Biochemist: The target is a DUF6894 domain-containing protein from Sphingomonas: MQRYRFQFGDVGGFAGETLESDHSSGEDAMCDAARTAAEMLKEQAQAGPGLNGFTITIVGPDGQAVGGIEVLIRGPSDRL

The starting antibody Fv, with heavy (HC) and light (LC) chains each numbered sequentially, is: VH: EVKLVESGGDLVKPGGSLKLSCAASGFTFSKYLMSWVRQTPDKRLEWVATINYDGSEKYYPDSVKGRFTISRDNAKNTLYLQIDSLKSEDTAIYFCARIQRLRAFAYWGQGTSVTVSS VL: DIVMTQSPATLSVTPGDRVSLSCRASQTIYSRLHWYQQKSHESPRLLIKFATKLESGIPSRFSGSGSGSDFTLSINSVEPEDVGVYYCQNYDDDIVTFGGGTKLEIK

Structure prediction before any mutation:
């Protein structure tokens, strides 16, 4: 088990936070981050129609970037 | 200042019904998920209901499903819990709580006491 | 369902002691764990979010550690006002589960 950092980023309204967690691999850390992002997005939708995008950047034990999750929300005024 | 004030707790007989209320102030009530959490006499905490911002989705543990109904009136800034077919194990202090993120309960009321006995 | 098991049930300490309270989940919950303190005749108070993040206004003597299924709340120098019951709480797929609590007492 090695220590990873999850750096939460603001694409549209979240204040940045940093969390630490231990994982056996970067792949495990990515899975945790993906599940966390899915739960955060679900809960945001349960709290109202004002959805905001966000990011989770995963930093490995040696300080190198492992990967990340980006959730992009395009508003009703965007052309889709 | 976020404030949550529960009311409606009472002494009731098994098989009865009770409706609890929680008056909310100090925040935009309609933008938050809300929950009820109870504390039994042995000091255990038990989550019993969650409702989404407009009341269209409601969530319960299996232990109370079918007997408890959470609801909200966003025009009155009030959360409700209807408790039917009351059992002795429903004896508890019932807290209203505002959900912050990933079901962290950052704000709690002071609770209202429900006692189910003969 | 995920079962949250706290130990010990009661912990009696002297002011100034470093203490550790254990919370174990029946399966991995990664970092989806929160800690609460409840003093006598009060509502629970959120202490720590996401296993390690100290809530605003909580004294720095409190800290959280762990991930996966084994979590620890630490108080590095217990003060008399820390007397109370401490609960861990999991969230998974709209289901919330609390541990049974650890009562902290001063000798």
């Amino acid at each position: 088990m090695q220590r990873y950092r999850f750096q939460f980023g603001d694409v549209g309204g979240f204040a940045g936070e940093t969390l630490e967690s231990d994982h056996s691999s970067g792949e495990d850390a990515m899975c945790d981050a993906a599940r966390t992002a899915a739960e955060m997005l679900k809960e945001q939708a349960q709290a109202g129609p004002g959805l905001n995008g966000f990011t989770i950047t995963i930093v490995g034990p040696d300080g190198q970037a492992v990967g990340g999750i980006e959730v992009l929300i395009r508003g009703p005024s965007d052309r889709l | 200042e976020v404030k949550l004030v529960e009311s409606g707790g009472d002494l009731v007989k098994p098989g009865g019904s009770l409706k609890l209320s929680c008056a909310a102030s100090g925040f935009t009530f309609s933008k938050y998920l809300m929950s009820w959490v109870r504390q039994t006499p042995d000091k255990r905490l038990e989550w019993v209901a969650t409702i989404n911002y407009d009341g269209s989705e409601k969530y319960y543990p299996d232990s109370v499903k079918g007997r408890f109904t959470i609801s909200r009136d966003n025009a009155k800034n009030t959360l409700y819990l209807q408790i039917d077919s009351l059992k002795s194990e429903d004896t508890a202090i019932y807290f209203c709580a505002r959900i912050q993120r990933l079901r962290a309960f950052a704000y709690w009321g002071q609770g209202t006491s429900v006692t189910v006995s003969s | 369902d995920i079962v949250m098991t706290q130990s010990p049930a009661t912990l009696s300490v002297t002011p100034g002691d470093r203490v550790s309270l254990s919370c174990r989940a029946s399966q991995t919950i990664y970092s989806r764990l929160h800690w609460y303190q409840q003093k006598s005749h009060e509502s629970p108070r959120l202490l720590i979010k996401f296993a390690t993040k100290l809530e605003s206004g909580i004294p720095s003597r409190f800290s959280g550690s762990g991930s996966g299924s084994d979590f620890t709340l630490s108080i590095n120098s217990v003060e008399p006002e820390d007397v109370g019951v401490y609960y861990c709480q999991n969230y998974d797929d709209d289901i919330v589960t609390f541990g049974g609590g650890t009562k902290l007492e001063i000798k």

Structural biologist: All structures and binding effects here are computed, not measured.

Biochemist: What does HC I99N do? The isoleucine in CDR-H3 only grazes target E43.

Structural biologist: It is predicted to be tolerated, with no real change, so the starting design stays. Asparagine makes no lasting target contact, but there was probably little to lose.

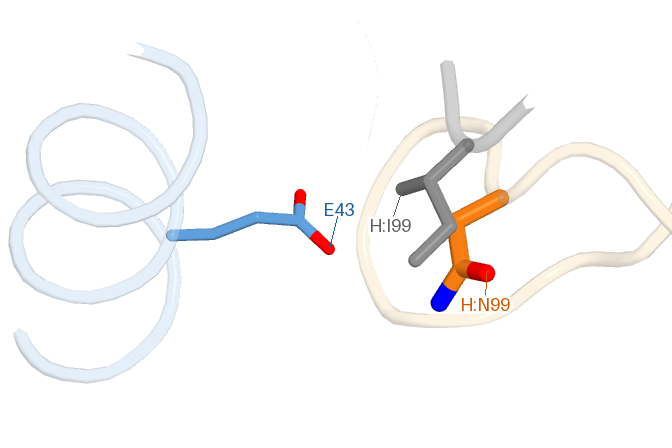
HC I99N near target E43, with the old side chain gray, the new one orange and target residues blue. Only one of the repeated predictions is pictured each time, with dashes for its possible hydrogen bonds; the description keeps to bonds found in a majority of the models.

Biochemist: And HC I99T, at that same marginal contact?

Structural biologist: It comes out far behind in the prediction, with no reliable binding pose. The contacts don't explain why threonine differs so much from asparagine.

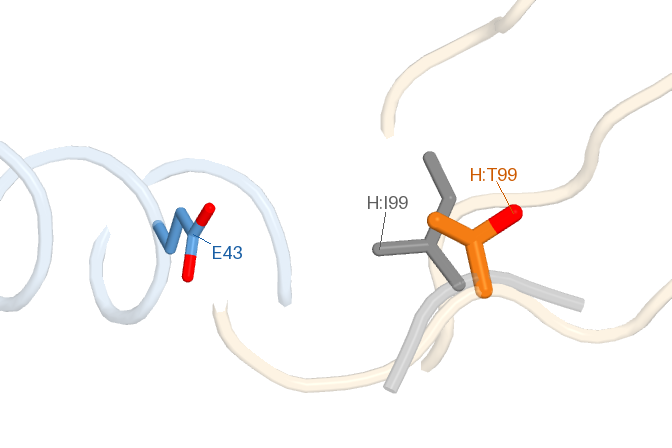
HC I99T near target E43.

Biochemist: What about HC L33Y/Y53N with LC Y30P? L33 rests on target Q46 and A47. Y53 shares a backbone hydrogen bond with Q46 and covers A47, G48 and P49. Y30 lies against target H23 and D32.

Structural biologist: The predicted effect is strongly negative. The antibody finds no convincing placement, and no single mutation can be blamed.

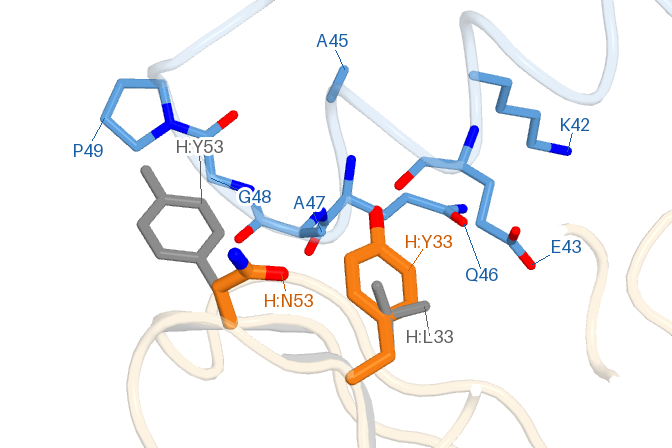
HC L33Y/Y53N overlaid on the earlier pose, beside target Q46 to P49.

Biochemist: Then HC Y53N alone, replacing the ring over target A47 to P49?

Structural biologist: That is expected to hurt. Asparagine touches A47 and hydrogen-bonds to its backbone, but loses Q46, G48 and P49. A broad ring probably covers this helix end and loop better.

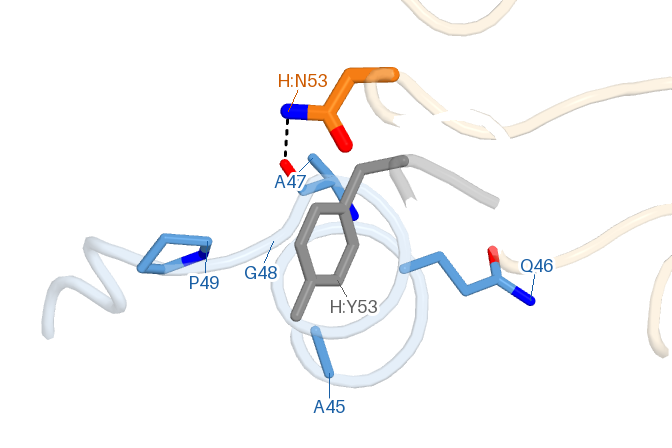
HC Y53N beside target A45 to P49.

Biochemist: How does HC L33M fare, where leucine meets target Q46 and A47?

Structural biologist: It comes out behind in the prediction. Methionine touches the same residues, so the contacts offer no clear reason.

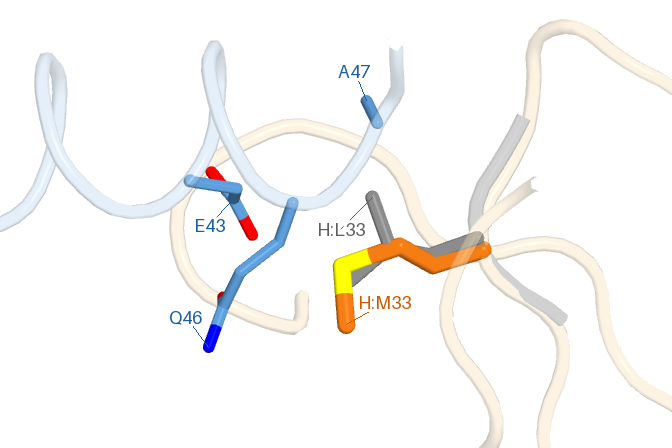
HC L33M with target E43, Q46 and A47.

Biochemist: Consider HC Y32H with LC Y91F/D93W. Y32 brushes target A47, Y91 hydrogen-bonds to target E39, and D93 pairs with target K42 while sitting near E39's like charge.

Structural biologist: This is predicted to be advantageous and becomes the best design so far. W93 spreads across target R35, A38, E39 and K42, F91 leans on E39, and HC H32 has no steady contact. LC R32 gains salt bridges to target D32 and E39. Trading charge repulsion for a broad ring plausibly helps, though the mutations aren't separated.

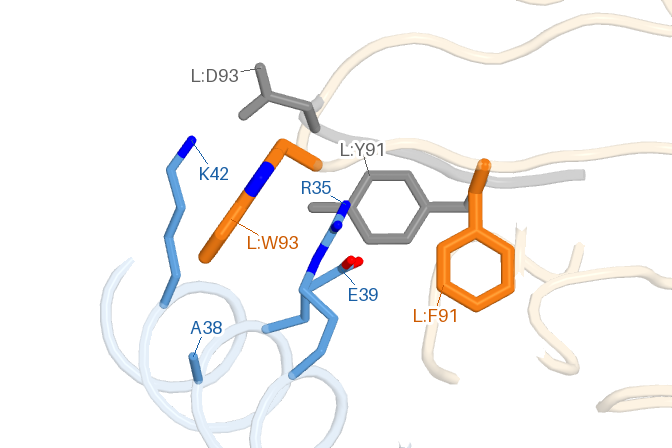
LC Y91F/D93W with target R35, A38, E39 and K42.

Biochemist: On that background, what does HC Y53K do to the tyrosine's hold on target Q46 to P49?

Structural biologist: It is expected to hurt badly. Lysine reaches A47 and G48 but loses P49 and the backbone bond to Q46. Like asparagine, it seems a poor substitute for a flat ring.

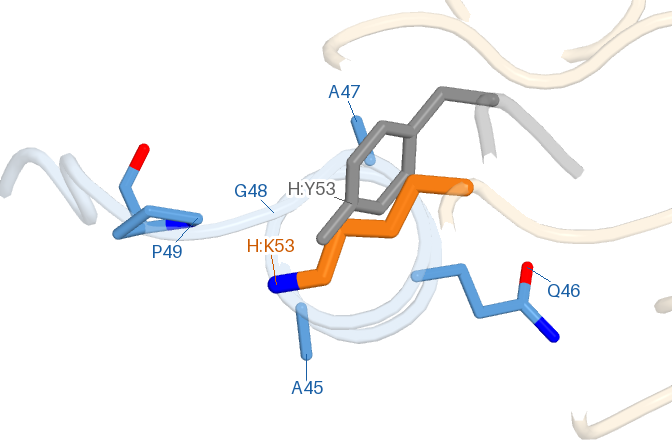
HC Y53K beside target A45 to P49.

Biochemist: And HC L33W with LC D92Q? L33 contacts target Q46 and A47, while D92 forms a salt bridge with target R35, close to the negative E39.

Structural biologist: The pair falls far behind in the prediction, without a dependable pose. Crowding by tryptophan or loss of the salt bridge could be responsible.

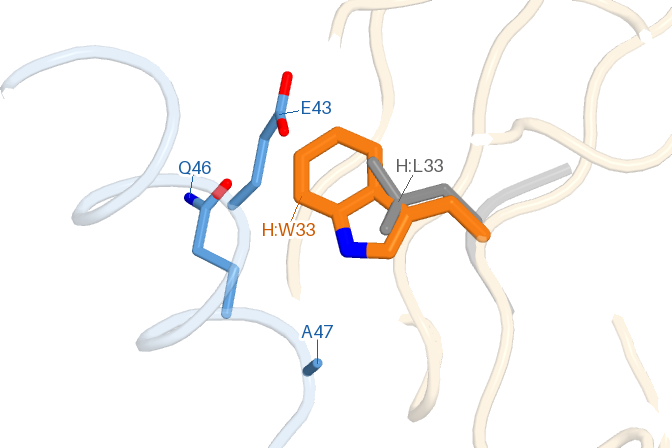
HC L33W with target E43, Q46 and A47.

Biochemist: Take HC L102K with LC R32Q/K53R. L102 sits against target E39 and M40, its backbone bonded to E43. R32 bridges target D32 and E39 and adjoins R35. K53 touches target L19 and bonds to the T18 backbone.

Structural biologist: These are predicted to be very damaging, and the pose becomes uncertain. Removing both a hydrophobic contact and the arginine's salt bridges may be too much.

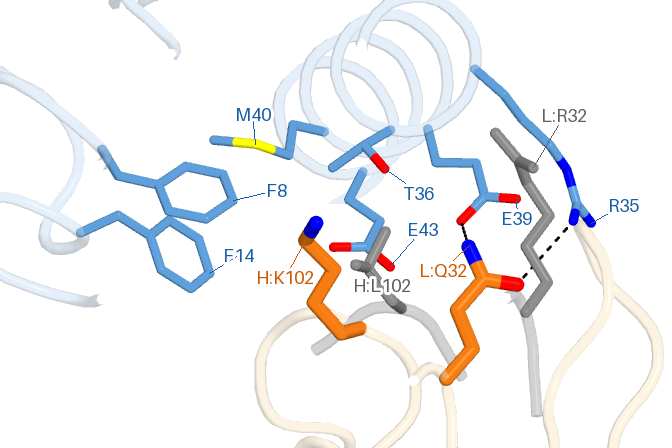
HC L102K and LC R32Q with target residues including R35, E39, M40 and E43.

Biochemist: What about LC Y30H? That CDR-L1 tyrosine now touches target D28, C31 and D32.

Structural biologist: The predicted effect is positive, making this the best design so far. Histidine contacts target H23 and D32, LC S31 gains a hydrogen bond to the target E20 backbone, and HC R101 reaches target F14, though some other contacts go. The smaller ring may let the loop settle against the target strand.

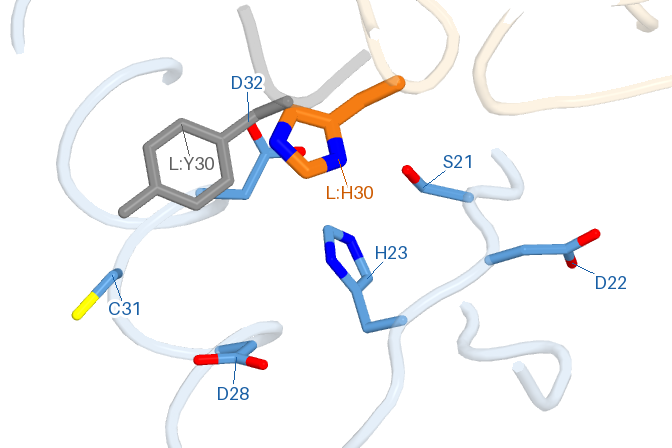
LC Y30H with target S21 to H23, D28, C31 and D32.

Biochemist: And HC K31L, where lysine skims target A47?

Structural biologist: It comes out about level in the prediction and isn't kept. Leucine only brushes A47 to P49, and HC H32 gains a backbone bond to A47. This side chain seems peripheral.

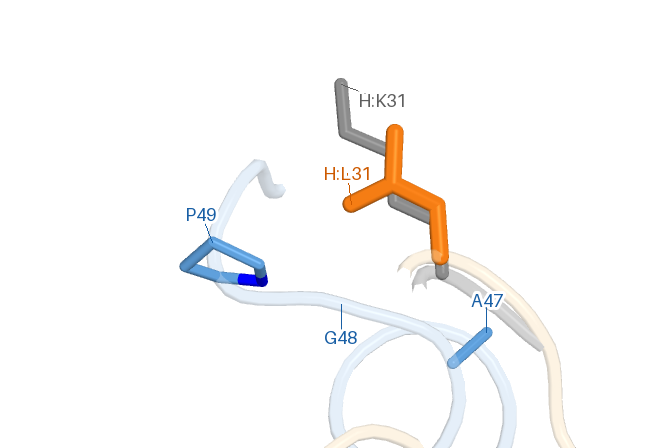
HC K31L near target A47, G48 and P49.

Biochemist: Suppose we combine HC K31E with LC R32Y. K31 hardly meets target A47, while R32 bridges target D32 and E39, bonds to T36 and lies against R35.

Structural biologist: The predicted effect is strongly negative. HC E31 remains marginal. LC Y32 hydrogen-bonds to target T36 and the D32 backbone but cannot form salt bridges, and LC K49 loses its own to target E17. Lost charge pairing is the likely cause, though it isn't isolated.

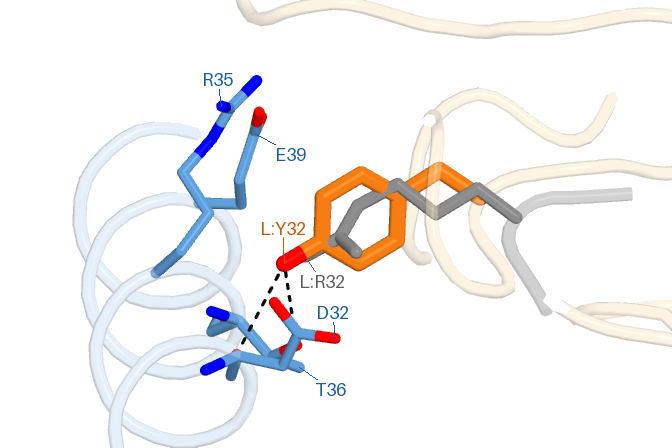
LC R32Y with target D32, R35, T36 and E39.

Biochemist: What of LC K53R/D92F? K53 rests on target L19, and D92 pairs with target R35.

Structural biologist: Together they are expected to hurt. R53 touches both E17 and L19, while F92 merely lies against R35. Giving up that salt bridge may outweigh the added contact.

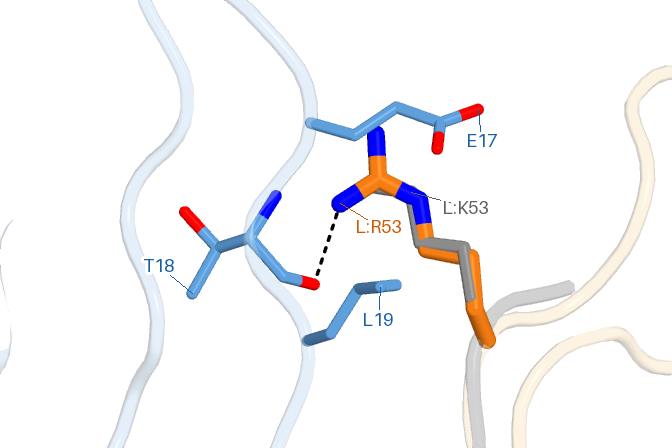
LC K53R with target E17, T18 and L19.

Biochemist: How about HC I99P with LC F91Y, restoring the original tyrosine? I99 and F91 only graze target E43 and E39, respectively.

Structural biologist: This comes out ahead in the prediction and is now the best design so far. P99 has no stable contact and Y91 still just grazes E39, but HC L102 gains contact with E39. Proline might stiffen CDR-H3 usefully, though direct contacts explain little and neither mutation is isolated.

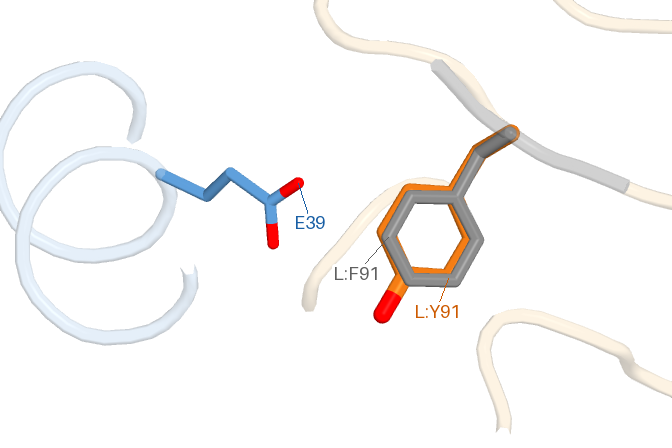
LC F91Y near target E39.

Biochemist: And HC Y53D/L102K? Y53 covers target Q46 to P49, and L102 meets target E39, M40 and, through its backbone, E43.

Structural biologist: That is predicted to be severely damaging. Both backbone hydrogen bonds survive, but D53 no longer covers G48 or P49, and K102 leaves E39 and M40. Side-chain packing appears to matter beyond those bonds.

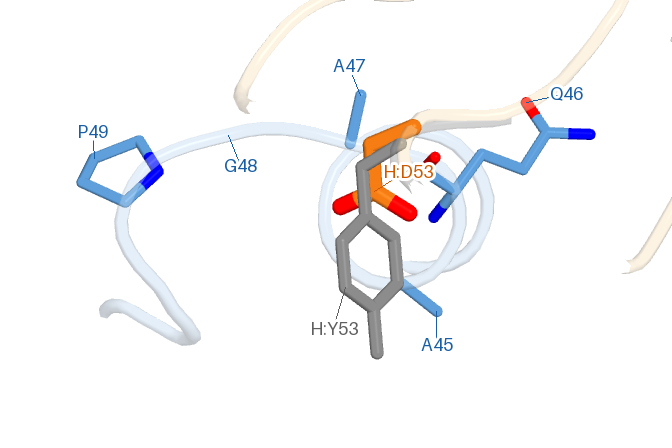
HC Y53D beside target A45 to P49.

Biochemist: What happens with HC L102I and LC W93D? The leucine touches target E39 and M40, and the tryptophan spans target R35, A38, E39 and K42.

Structural biologist: They land far behind in the prediction. I102 loses M40. D93 regains the K42 salt bridge but sits beside negative E39 again, and LC R32 loses its bridge to E39. That supports tryptophan's value, although isoleucine may share the blame.

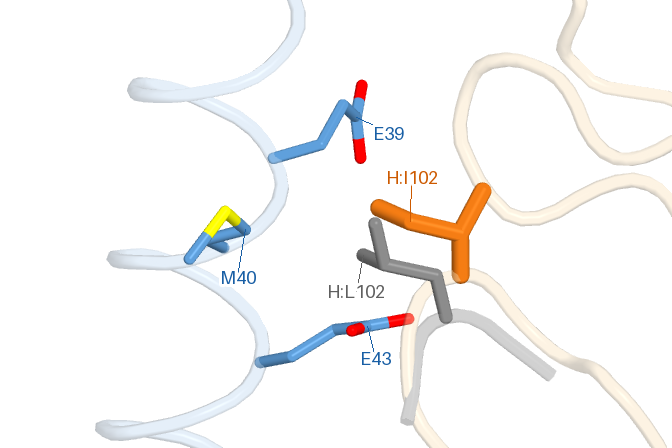
HC L102I with target E39, M40 and E43.

Biochemist: And HC Y53F with LC D92E/D94T? Y53 holds target Q46 to P49, D92 pairs with target R35, and D94 pairs with target K42 and bonds to Q46.

Structural biologist: The set is expected to hurt greatly, leaving no trustworthy pose. Losing D94's charge is one possibility, but the two conservative changes can't be cleared.

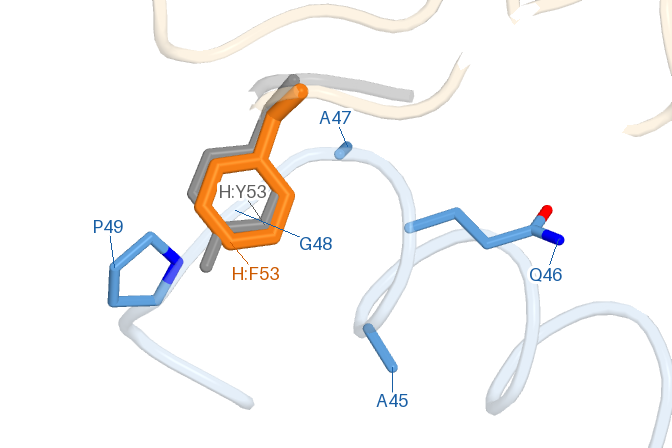
HC Y53F beside target A45 to P49.

Biochemist: Which design is best overall?

Structural biologist: The one carrying HC Y32H/I99P and LC Y30H/D93W, which comes out far ahead of the start in the prediction, with a confidently modelled interface: VH: EVKLVESGGDLVKPGGSLKLSCAASGFTFSKHLMSWVRQTPDKRLEWVATINYDGSEKYYPDSVKGRFTISRDNAKNTLYLQIDSLKSEDTAIYFCARPQRLRAFAYWGQGTSVTVSS VL: DIVMTQSPATLSVTPGDRVSLSCRASQTIHSRLHWYQQKSHESPRLLIKFATKLESGIPSRFSGSGSGSDFTLSINSVEPEDVGVYYCQNYDWDIVTFGGGTKLEIK

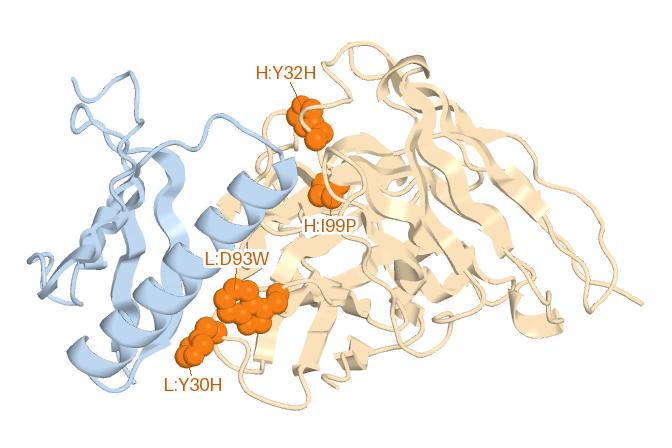
The final complex, target pale blue and binder pale orange, with side chains that differ from the start as orange spheres.

Biochemist: So what does this target want from a binder?

Structural biologist: The predictions favor packing and matched charges along its helix. LC W93 supplies a broad ring over target R35 to K42, and HC L102 a hydrophobic contact with M40. LC R32 and HC R103 offer positive charge to target D32, E39 and E43, while LC D92 and D94 offer negative charge to R35 and K42.

At the helix end, they favor tyrosine at HC 53 and leucine at HC 33, with HC Y59 and R103 and LC D94 hydrogen-bonding to target Q46. Toward the strands, they favor histidine at LC 30 near target H23, alongside LC F50 on L19 and LC K49 paired with E17.

They argue against asparagine or charged residues at HC 53, methionine at HC 33 and threonine at HC 99. Less certainly, since these changes came in combinations, avoid bulky rings at HC 33, lysine at HC 102, aspartate at LC 93 and neutral replacements for LC R32, D92 or D94.